# Refining a minibinder against a thioredoxin domain-containing protein

The starting design was a 66-residue helical minibinder, seated through its first two helices against a thioredoxin domain-containing protein from the fungal group leotiomyceta.

Target sequence, possibly a single domain: MPIITTKEPASAVAESLKAEASEAKPAYLVVYASHRNGRSWCGDCTAAEPYIEKKFGGNEHTVRVVYAGLPEEWRTKENPWRQAPFNVTNLPTLIKVSGEKKWEKLVEADVYDQKKLDGFVGGNSH

Starting binder sequence: GFNYYEELERFFPNASSREADRRYDFMEALRDGRASEADVRRFLATMSPRDREAFERFLALYRAAQ

The two are predicted to dock like this:
């Protein structure tokens, strides 16, 4: 399944990413702002959605999608996406996990820069 | 009651998370009595004219609801 939206706890998501990830086949997570009244409170997240959908909508790559909360929840230090191993500080953040200690990030407007996204996910590796 | 997170989302629907956080921090200071009128003017001066006008309209609504 190419795009997997999950409501699992952050600890379970971290375990899944570590278990699935390898250098040859990284595991991906995108962290978005949550929606209020049918829309994201984060403009960069809204702009990133069609890029993520296009990049991961086929069968080549899989991404998990999580929502970090409304602003009230996102702004607390206890937000699990702000803590290890995710260490997310900006939204949106696309995380590439290639090993237990190899977590790379593409953040904010870089997520909807087609060239940067393609290079990050490896779509332009040739 | 008046929820300034929700109202700021309406006034600035395309804000980045960083821009939104700066406005939320300022509103927290204002709510807590830690922002003077000089602080308000200084914060407004960091914005484009369009954003300044929008934030001023938001502030008028916020203050009317207090």
């Amino acid at each position: 399944m190419p795009i997997i939206t999950t409501k699992e706890p952050a600890s379970a998501v971290a375990e899944s990413l570590k278990a699935e990830a390898s250098e040859a086949k990284p595991a991906y997570l995108v962290v978005y702002a949550s929606h209020r009244n049918g829309r994201s409170w984060c403009g960069d997240c809204t702009a990133a959605e069609p890029y993520i959908e296009k990049k991961f909508g086929g069968n080549e790559h899989t991404v998990r999608v999580v929502y970090a909360g409304l602003p009230e929840e996102w702004r607390t230090k206890e937000n699990p996406w702000r803590q290890a191993p995710f260490n997310v500080t900006n939204l949106p953040t696309l995380i590439k996990v290639s090993g237990e200690k190899k977590w790379e990030k593409l953040v904010e407007a870089d997520v909807y820069d087609q060239k940067k996204l393609d290079g990050f996910v490896g779509g332009n590796s040739h | 009651g008046f929820n300034y997170y929700e109202e700021l989302e309406r006034f600035f629907p395309n804000a980045s998370s960083r821009e939104a956080d700066r406005r939320y921090d300022f509103m927290e200071a204002l709510r807590d009595g830690r922002a003077s009128e000089a602080d308000v003017r200084r914060f407004l001066a960091t914005m484009s004219p369009r954003d300044r006008e929008a934030f001023e309209r938001f502030l008028a609504l916020y203050r009317a609801a207090q």

All structures here were predicted, and every binding outcome was computed from them rather than measured.

On binder helix 1, Y5 rested against target P71, E72 and R75, E6 reached target R36 and N37, and E9 met target R36 and W41. In the following loop, A15 made a backbone hydrogen bond with target G43. On helix 2, S17 and A20 lay against target W41, R18 paired with target E108, and D21, Y24, D25 and E28 gathered around target R75.

## 1. N3W/E9W

N3W/E9W seemed, in the prediction, to hurt binding. Binder N3 had only grazed the target, whereas E9 had formed a salt bridge with target R36, which tryptophan cannot make. The design could not be placed reliably, so the cause remained uncertain.

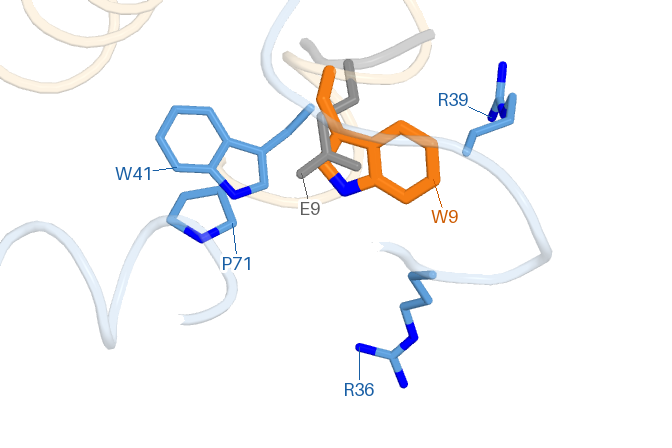
E9W near target R36, R39, W41 and P71, with the old side chain gray, the new one orange and target residues blue. In every panel, a dashed line is a polar contact in that particular model; the text goes by what most predictions agree on, which may be fewer bonds.

## 2. Y5N

Our calculations indicated that Y5N disfavored complex formation. The tyrosine had covered target P71, E72 and R75, while asparagine merely brushed target R36 and E72. Binder D21 also shifted from target R75 to W74 and R82. Losing the ring's broad packing surface probably explained the decline.

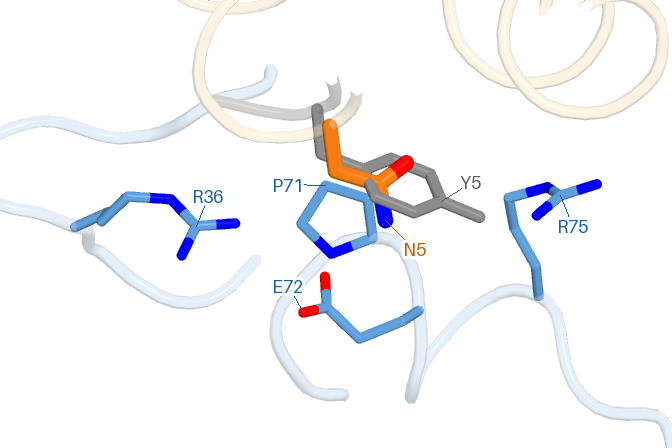
Y5N with target R36, P71, E72 and R75.

## 3. S17L

In the presence of S17L, predicted binding appeared diminished. Leucine added contact with target W74 and N90 but gave up serine's hydrogen bond to the target L91 backbone, and binder A20 lost touch with target W41. The extra nonpolar surface apparently did not repay these losses.

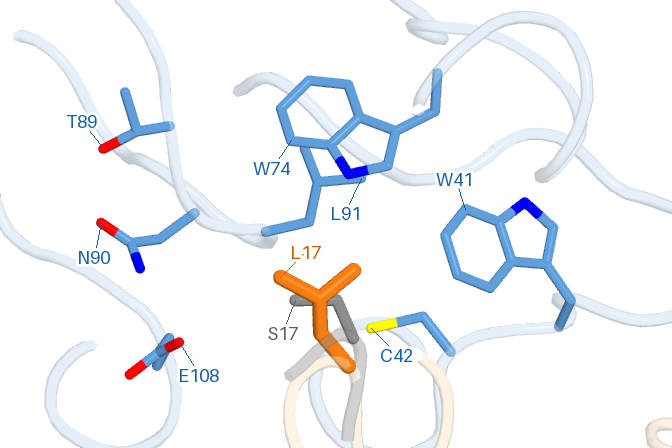
S17L among target W41, W74, N90 and L91.

## 4. E9D/D25S

E9D/D25S seemed not to matter for modelled binding, and the parent sequence was retained. The shorter D9 still paired with target R36 and touched W41, while S25 replaced a salt bridge to target R75 with a hydrogen bond. Keeping the same partners may have made the pair tolerable.

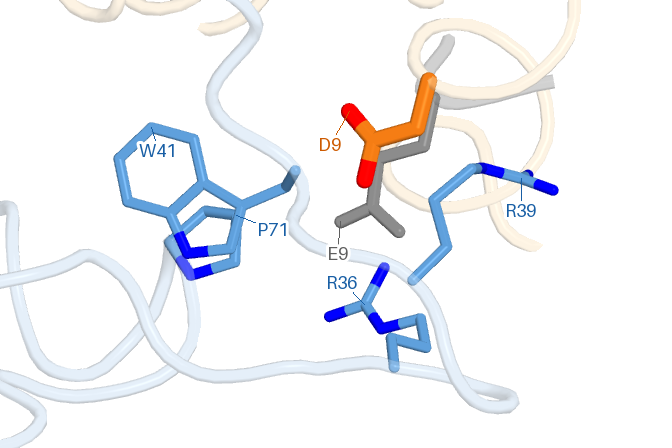
E9D beside target R36, R39, W41 and P71.

## 5. E9Q/D21E

Our calculations indicated that E9Q/D21E favored complex formation. Neutral Q9 traded the salt bridge with target R36 for hydrogen bonds to the backbone of target R39 and S40, as an amide can donate them and a carboxylate cannot. The longer E21 kept a salt bridge to target R75, added one to R82 and hydrogen-bonded to W74. Binder Y24 also gained contact with target W41. The two substitutions shared the credit, and this design became the parent sequence.

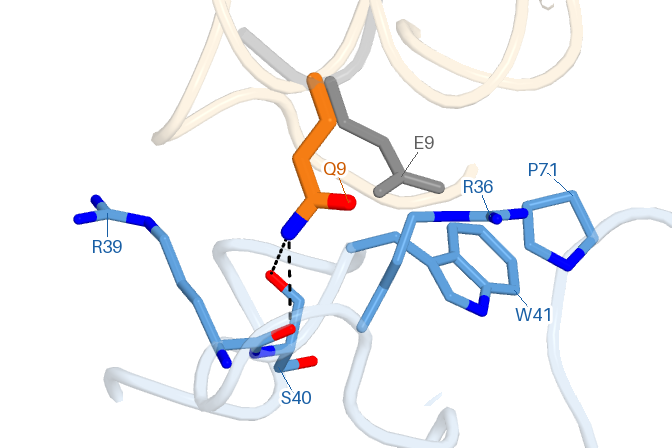
E9Q with target R36, R39, S40 and W41.

## 6. A15Y/S16E

With A15Y/S16E, predicted binding appeared greatly diminished. In this binder loop, A15 had bonded to target G43, and S16 had lightly touched target G43 and D44. No dependable pose emerged. Crowding by tyrosine or repulsion between glutamate and target D44 were both plausible.

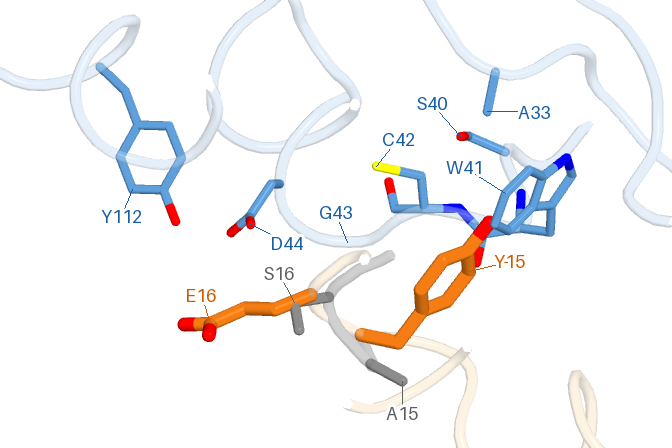
A15Y/S16E laid onto the parent's pose, near target W41, C42, G43 and D44.

## 7. L61A

L61A was predicted to hurt binding. Neither residue at this helix 4 position had lasting contact with the target, so the interface offered no explanation. The smaller side chain may have supported the binder's fold less well.

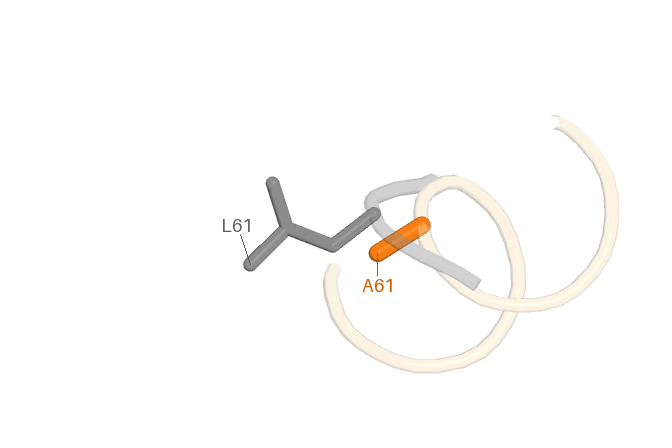
L61A, with no target residue close enough to draw.

## 8. L30Y

Our calculations indicated that L30Y disfavored complex formation. This helix 2 position stayed off the interface, but binder E21 lost its salt bridge to target R75 while binder Y5 gained a hydrogen bond to that arginine. Any effect was presumably indirect.

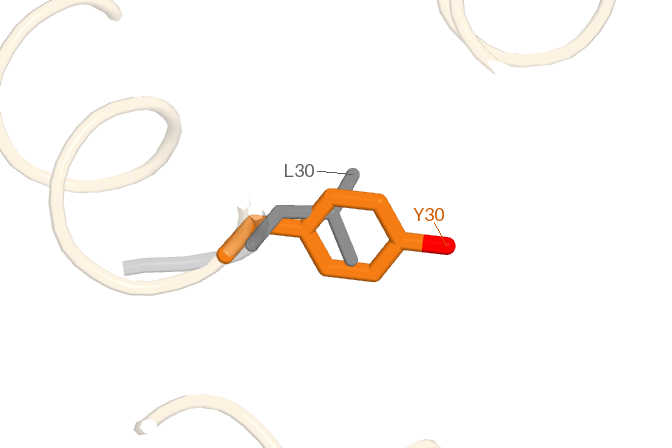
L30Y, with no target residue within drawing range.

## 9. Y4I

In the presence of Y4I, modelled binding appeared sharply diminished. Neither side chain steadily engaged the target, and the lost contact between binder S17 and target C42 hardly explained so large a drop. The tyrosine may have helped to position helix 1.

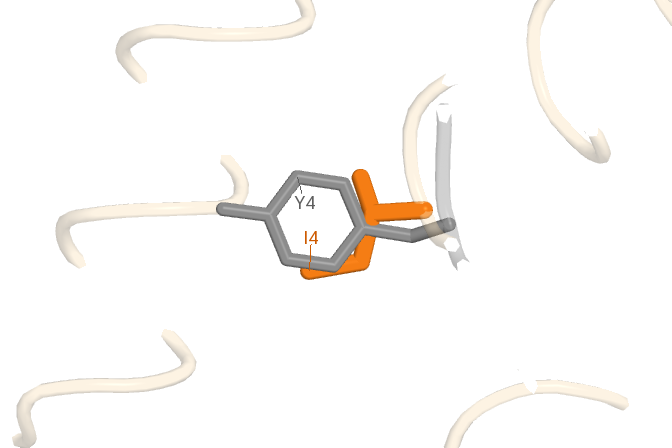
Y4I, with no target residue near enough to show.

## 10. Y5H/E21Y

Y5H/E21Y seemed to hurt predicted binding badly, and the complex could not be modelled with confidence. The pair shrank the ring lying against target P71, E72 and R75 and removed the carboxylate serving target W74, R75 and R82. Either change could have been responsible.

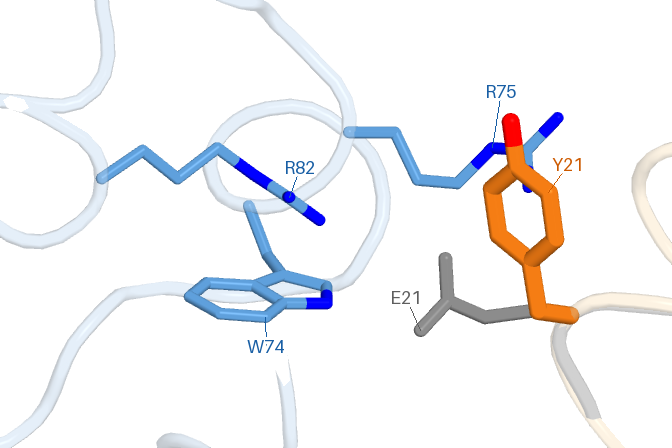
E21Y laid onto the parent's pose, beside target W74, R75 and R82.

## 11. Y5Q/E21Y

Our calculations indicated that Y5Q/E21Y strongly disfavored complex formation. With a flexible amide at binder position 5, there was again no trustworthy pose. Aromatic packing and charge pairing were probably both disturbed, but their costs could not be separated.

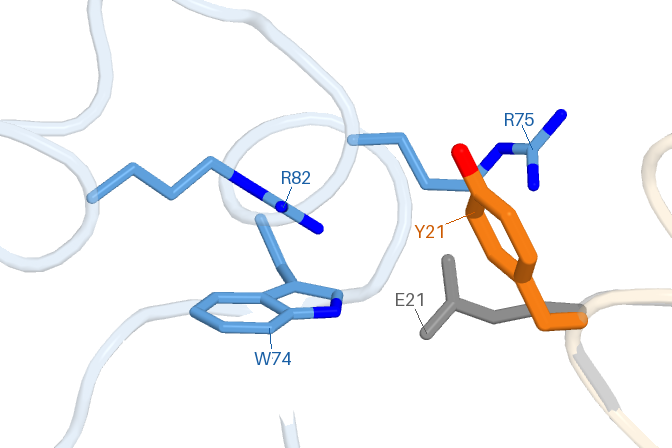
E21Y from this design overlaid on the parent's pose, with target W74, R75 and R82.

## 12. S17Q

In the presence of S17Q, predicted binding appeared enhanced. Glutamine kept the hydrogen bond to the target L91 backbone and the contact with target W41, and leaned on target L91 in place of C42. Unlike leucine, it offered extra reach while preserving the polar bond, which may explain the gain. S17Q joined the parent sequence.

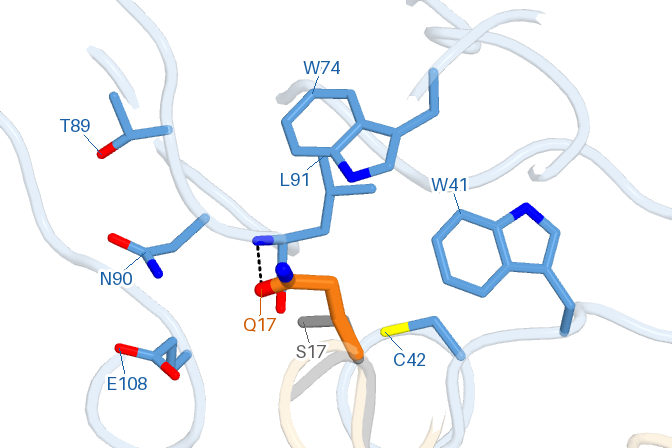
S17Q among target W41, C42, W74 and L91.

## 13. Q17S/E21D

Q17S/E21D, which restored two starting residues, was predicted to hurt binding severely. Binder S17 kept its hydrogen bond but lost the packing against target L91, and D21 held target R75 without reaching W74. Binder Y24 also parted from target W41. The size of the drop suggested that length was useful at both positions.

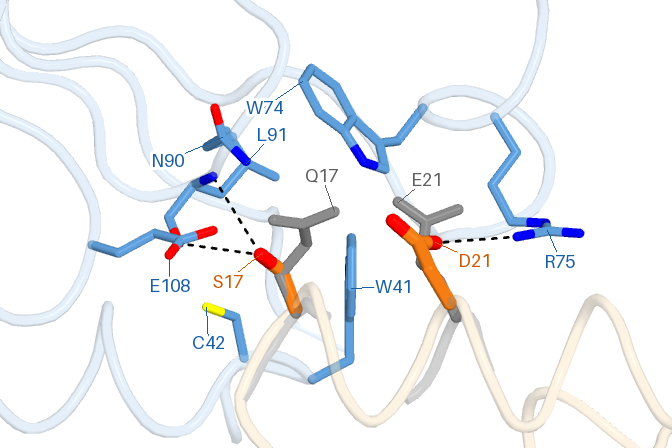
Q17S/E21D with target W41, W74, R75 and L91.

## 14. Y5R/R18K

Our calculations indicated that Y5R/R18K strongly disfavored complex formation, and the binder's placement was unreliable. Arginine at binder position 5 would bring positive charge near target R36 and R75, while lysine might not reproduce the fit of R18 against target E108. Neither idea was tested separately.

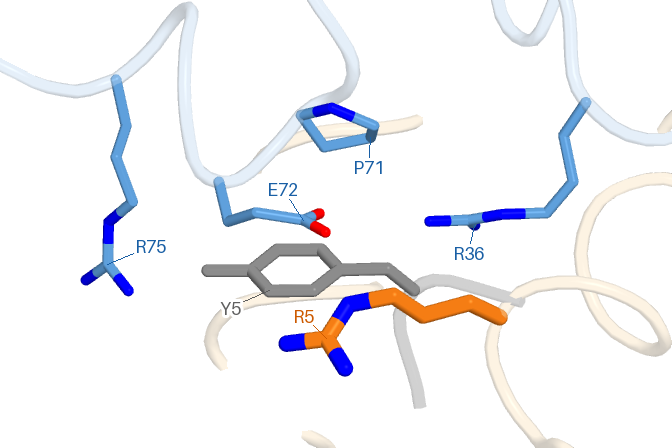
Y5R near target R36, P71, E72 and R75.

## 15. P13I/A15G

With P13I/A15G, computed binding appeared greatly diminished, and no convincing pose was found. Binder P13 had skimmed target R39, and A15 had bonded to target G43. Removing proline and adding glycine both free the backbone, so the loop may have become too flexible.

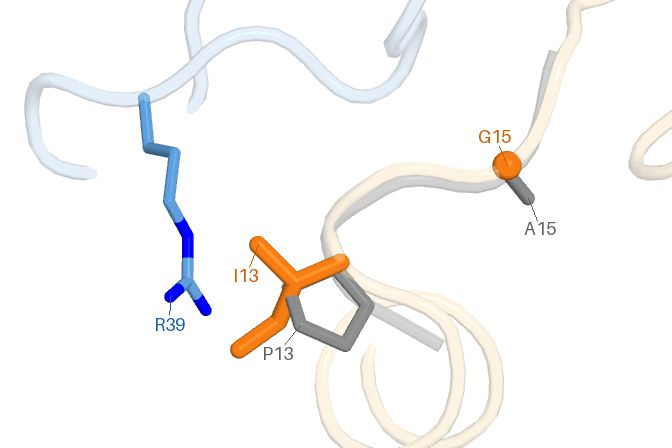
P13I/A15G near target R39.

## 16. Q17F/L30Y

Q17F/L30Y seemed to help predicted binding. Binder F17 spread across target W41, C42, W74, N90, L91 and E108, and its backbone hydrogen-bonded to target D44. The hydrogen bond to target L91 disappeared, as did that between binder E6 and target N37, while Y30 stayed off the interface.

An aromatic ring plausibly suited this tryptophan-lined patch, and L30Y alone had been unfavorable in an earlier parent. Still, Q17F was never tried alone, so the gain belonged to the pair. Both entered the parent sequence.

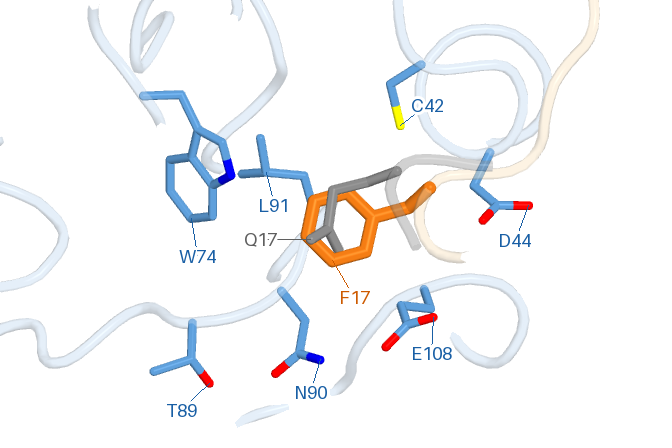
Q17F among target C42, D44, W74, N90, L91 and E108.

## 17. N3Q

Our calculations indicated that N3Q strongly disfavored complex formation. In this parent sequence, the loop residue N3 hydrogen-bonded to target E72. Glutamine made no stable contact, and binder E21 lost its bond to target W74. One extra methylene may have carried the amide out of position.

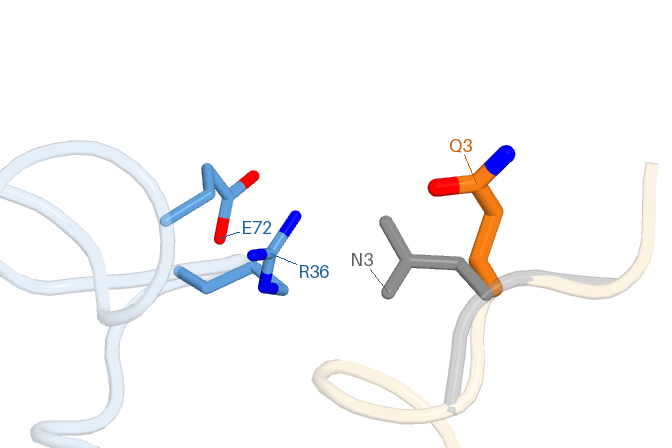
N3Q beside target R36 and E72.

## 18. A15L

In the presence of A15L, predicted binding appeared essentially unaffected, and the substitution was not kept. The bond to target G43 persisted, probably because it joined two backbones and did not involve the side chain.

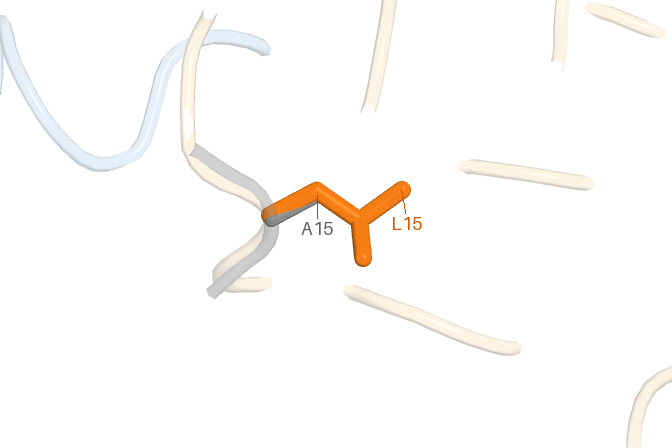
A15L, with no target residue close enough to draw.

## The resulting binder

Design 16 was the best overall, carrying E9Q/S17F/D21E/L30Y relative to the start. It was predicted to bind far better than the starting design, with a confidently modelled interface.

Final binder sequence: GFNYYEELQRFFPNASFREAERRYDFMEAYRDGRASEADVRRFLATMSPRDREAFERFLALYRAAQ

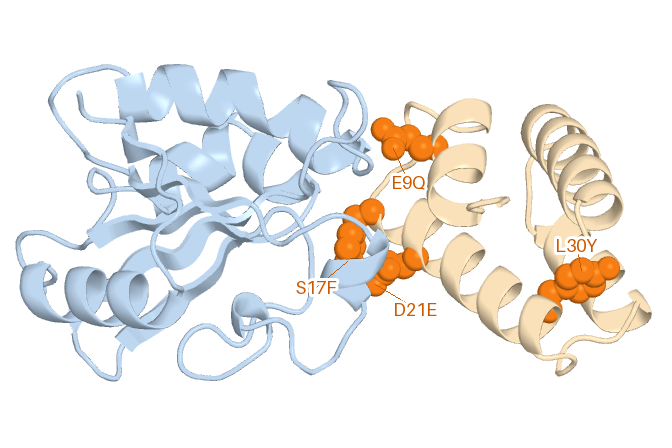
The whole final complex, with the target pale blue, the binder pale orange and side chains that differ from the start as orange spheres.

## What this target wants from a binder

The predictions favored an interface built around target W41, W74 and R75. At binder position 17, glutamine improved on serine, leucine did not, and the best design placed phenylalanine there. They also favored pairing Q9, an amide donor for the target backbone at R39 and S40, with E21, an acid long enough to span target W74 and R75. Binder Y5 and Y24 supplied aromatic cover for target P71 and R75, and binder D25 and E28 added negative charge around that arginine. At the edges, binder N3 bonded to target E72 and binder R18 to target E108. Position 15 worked through its backbone and accepted alanine or leucine.

The predictions argued against lengthening binder N3 and against every tested replacement of Y5, including the pairs containing E21Y or R18K. The loop pairs A15Y/S16E and P13I/A15G were likewise disfavored. Keeping binder Y4 and L61 was favored too, even though neither steadily touched the target.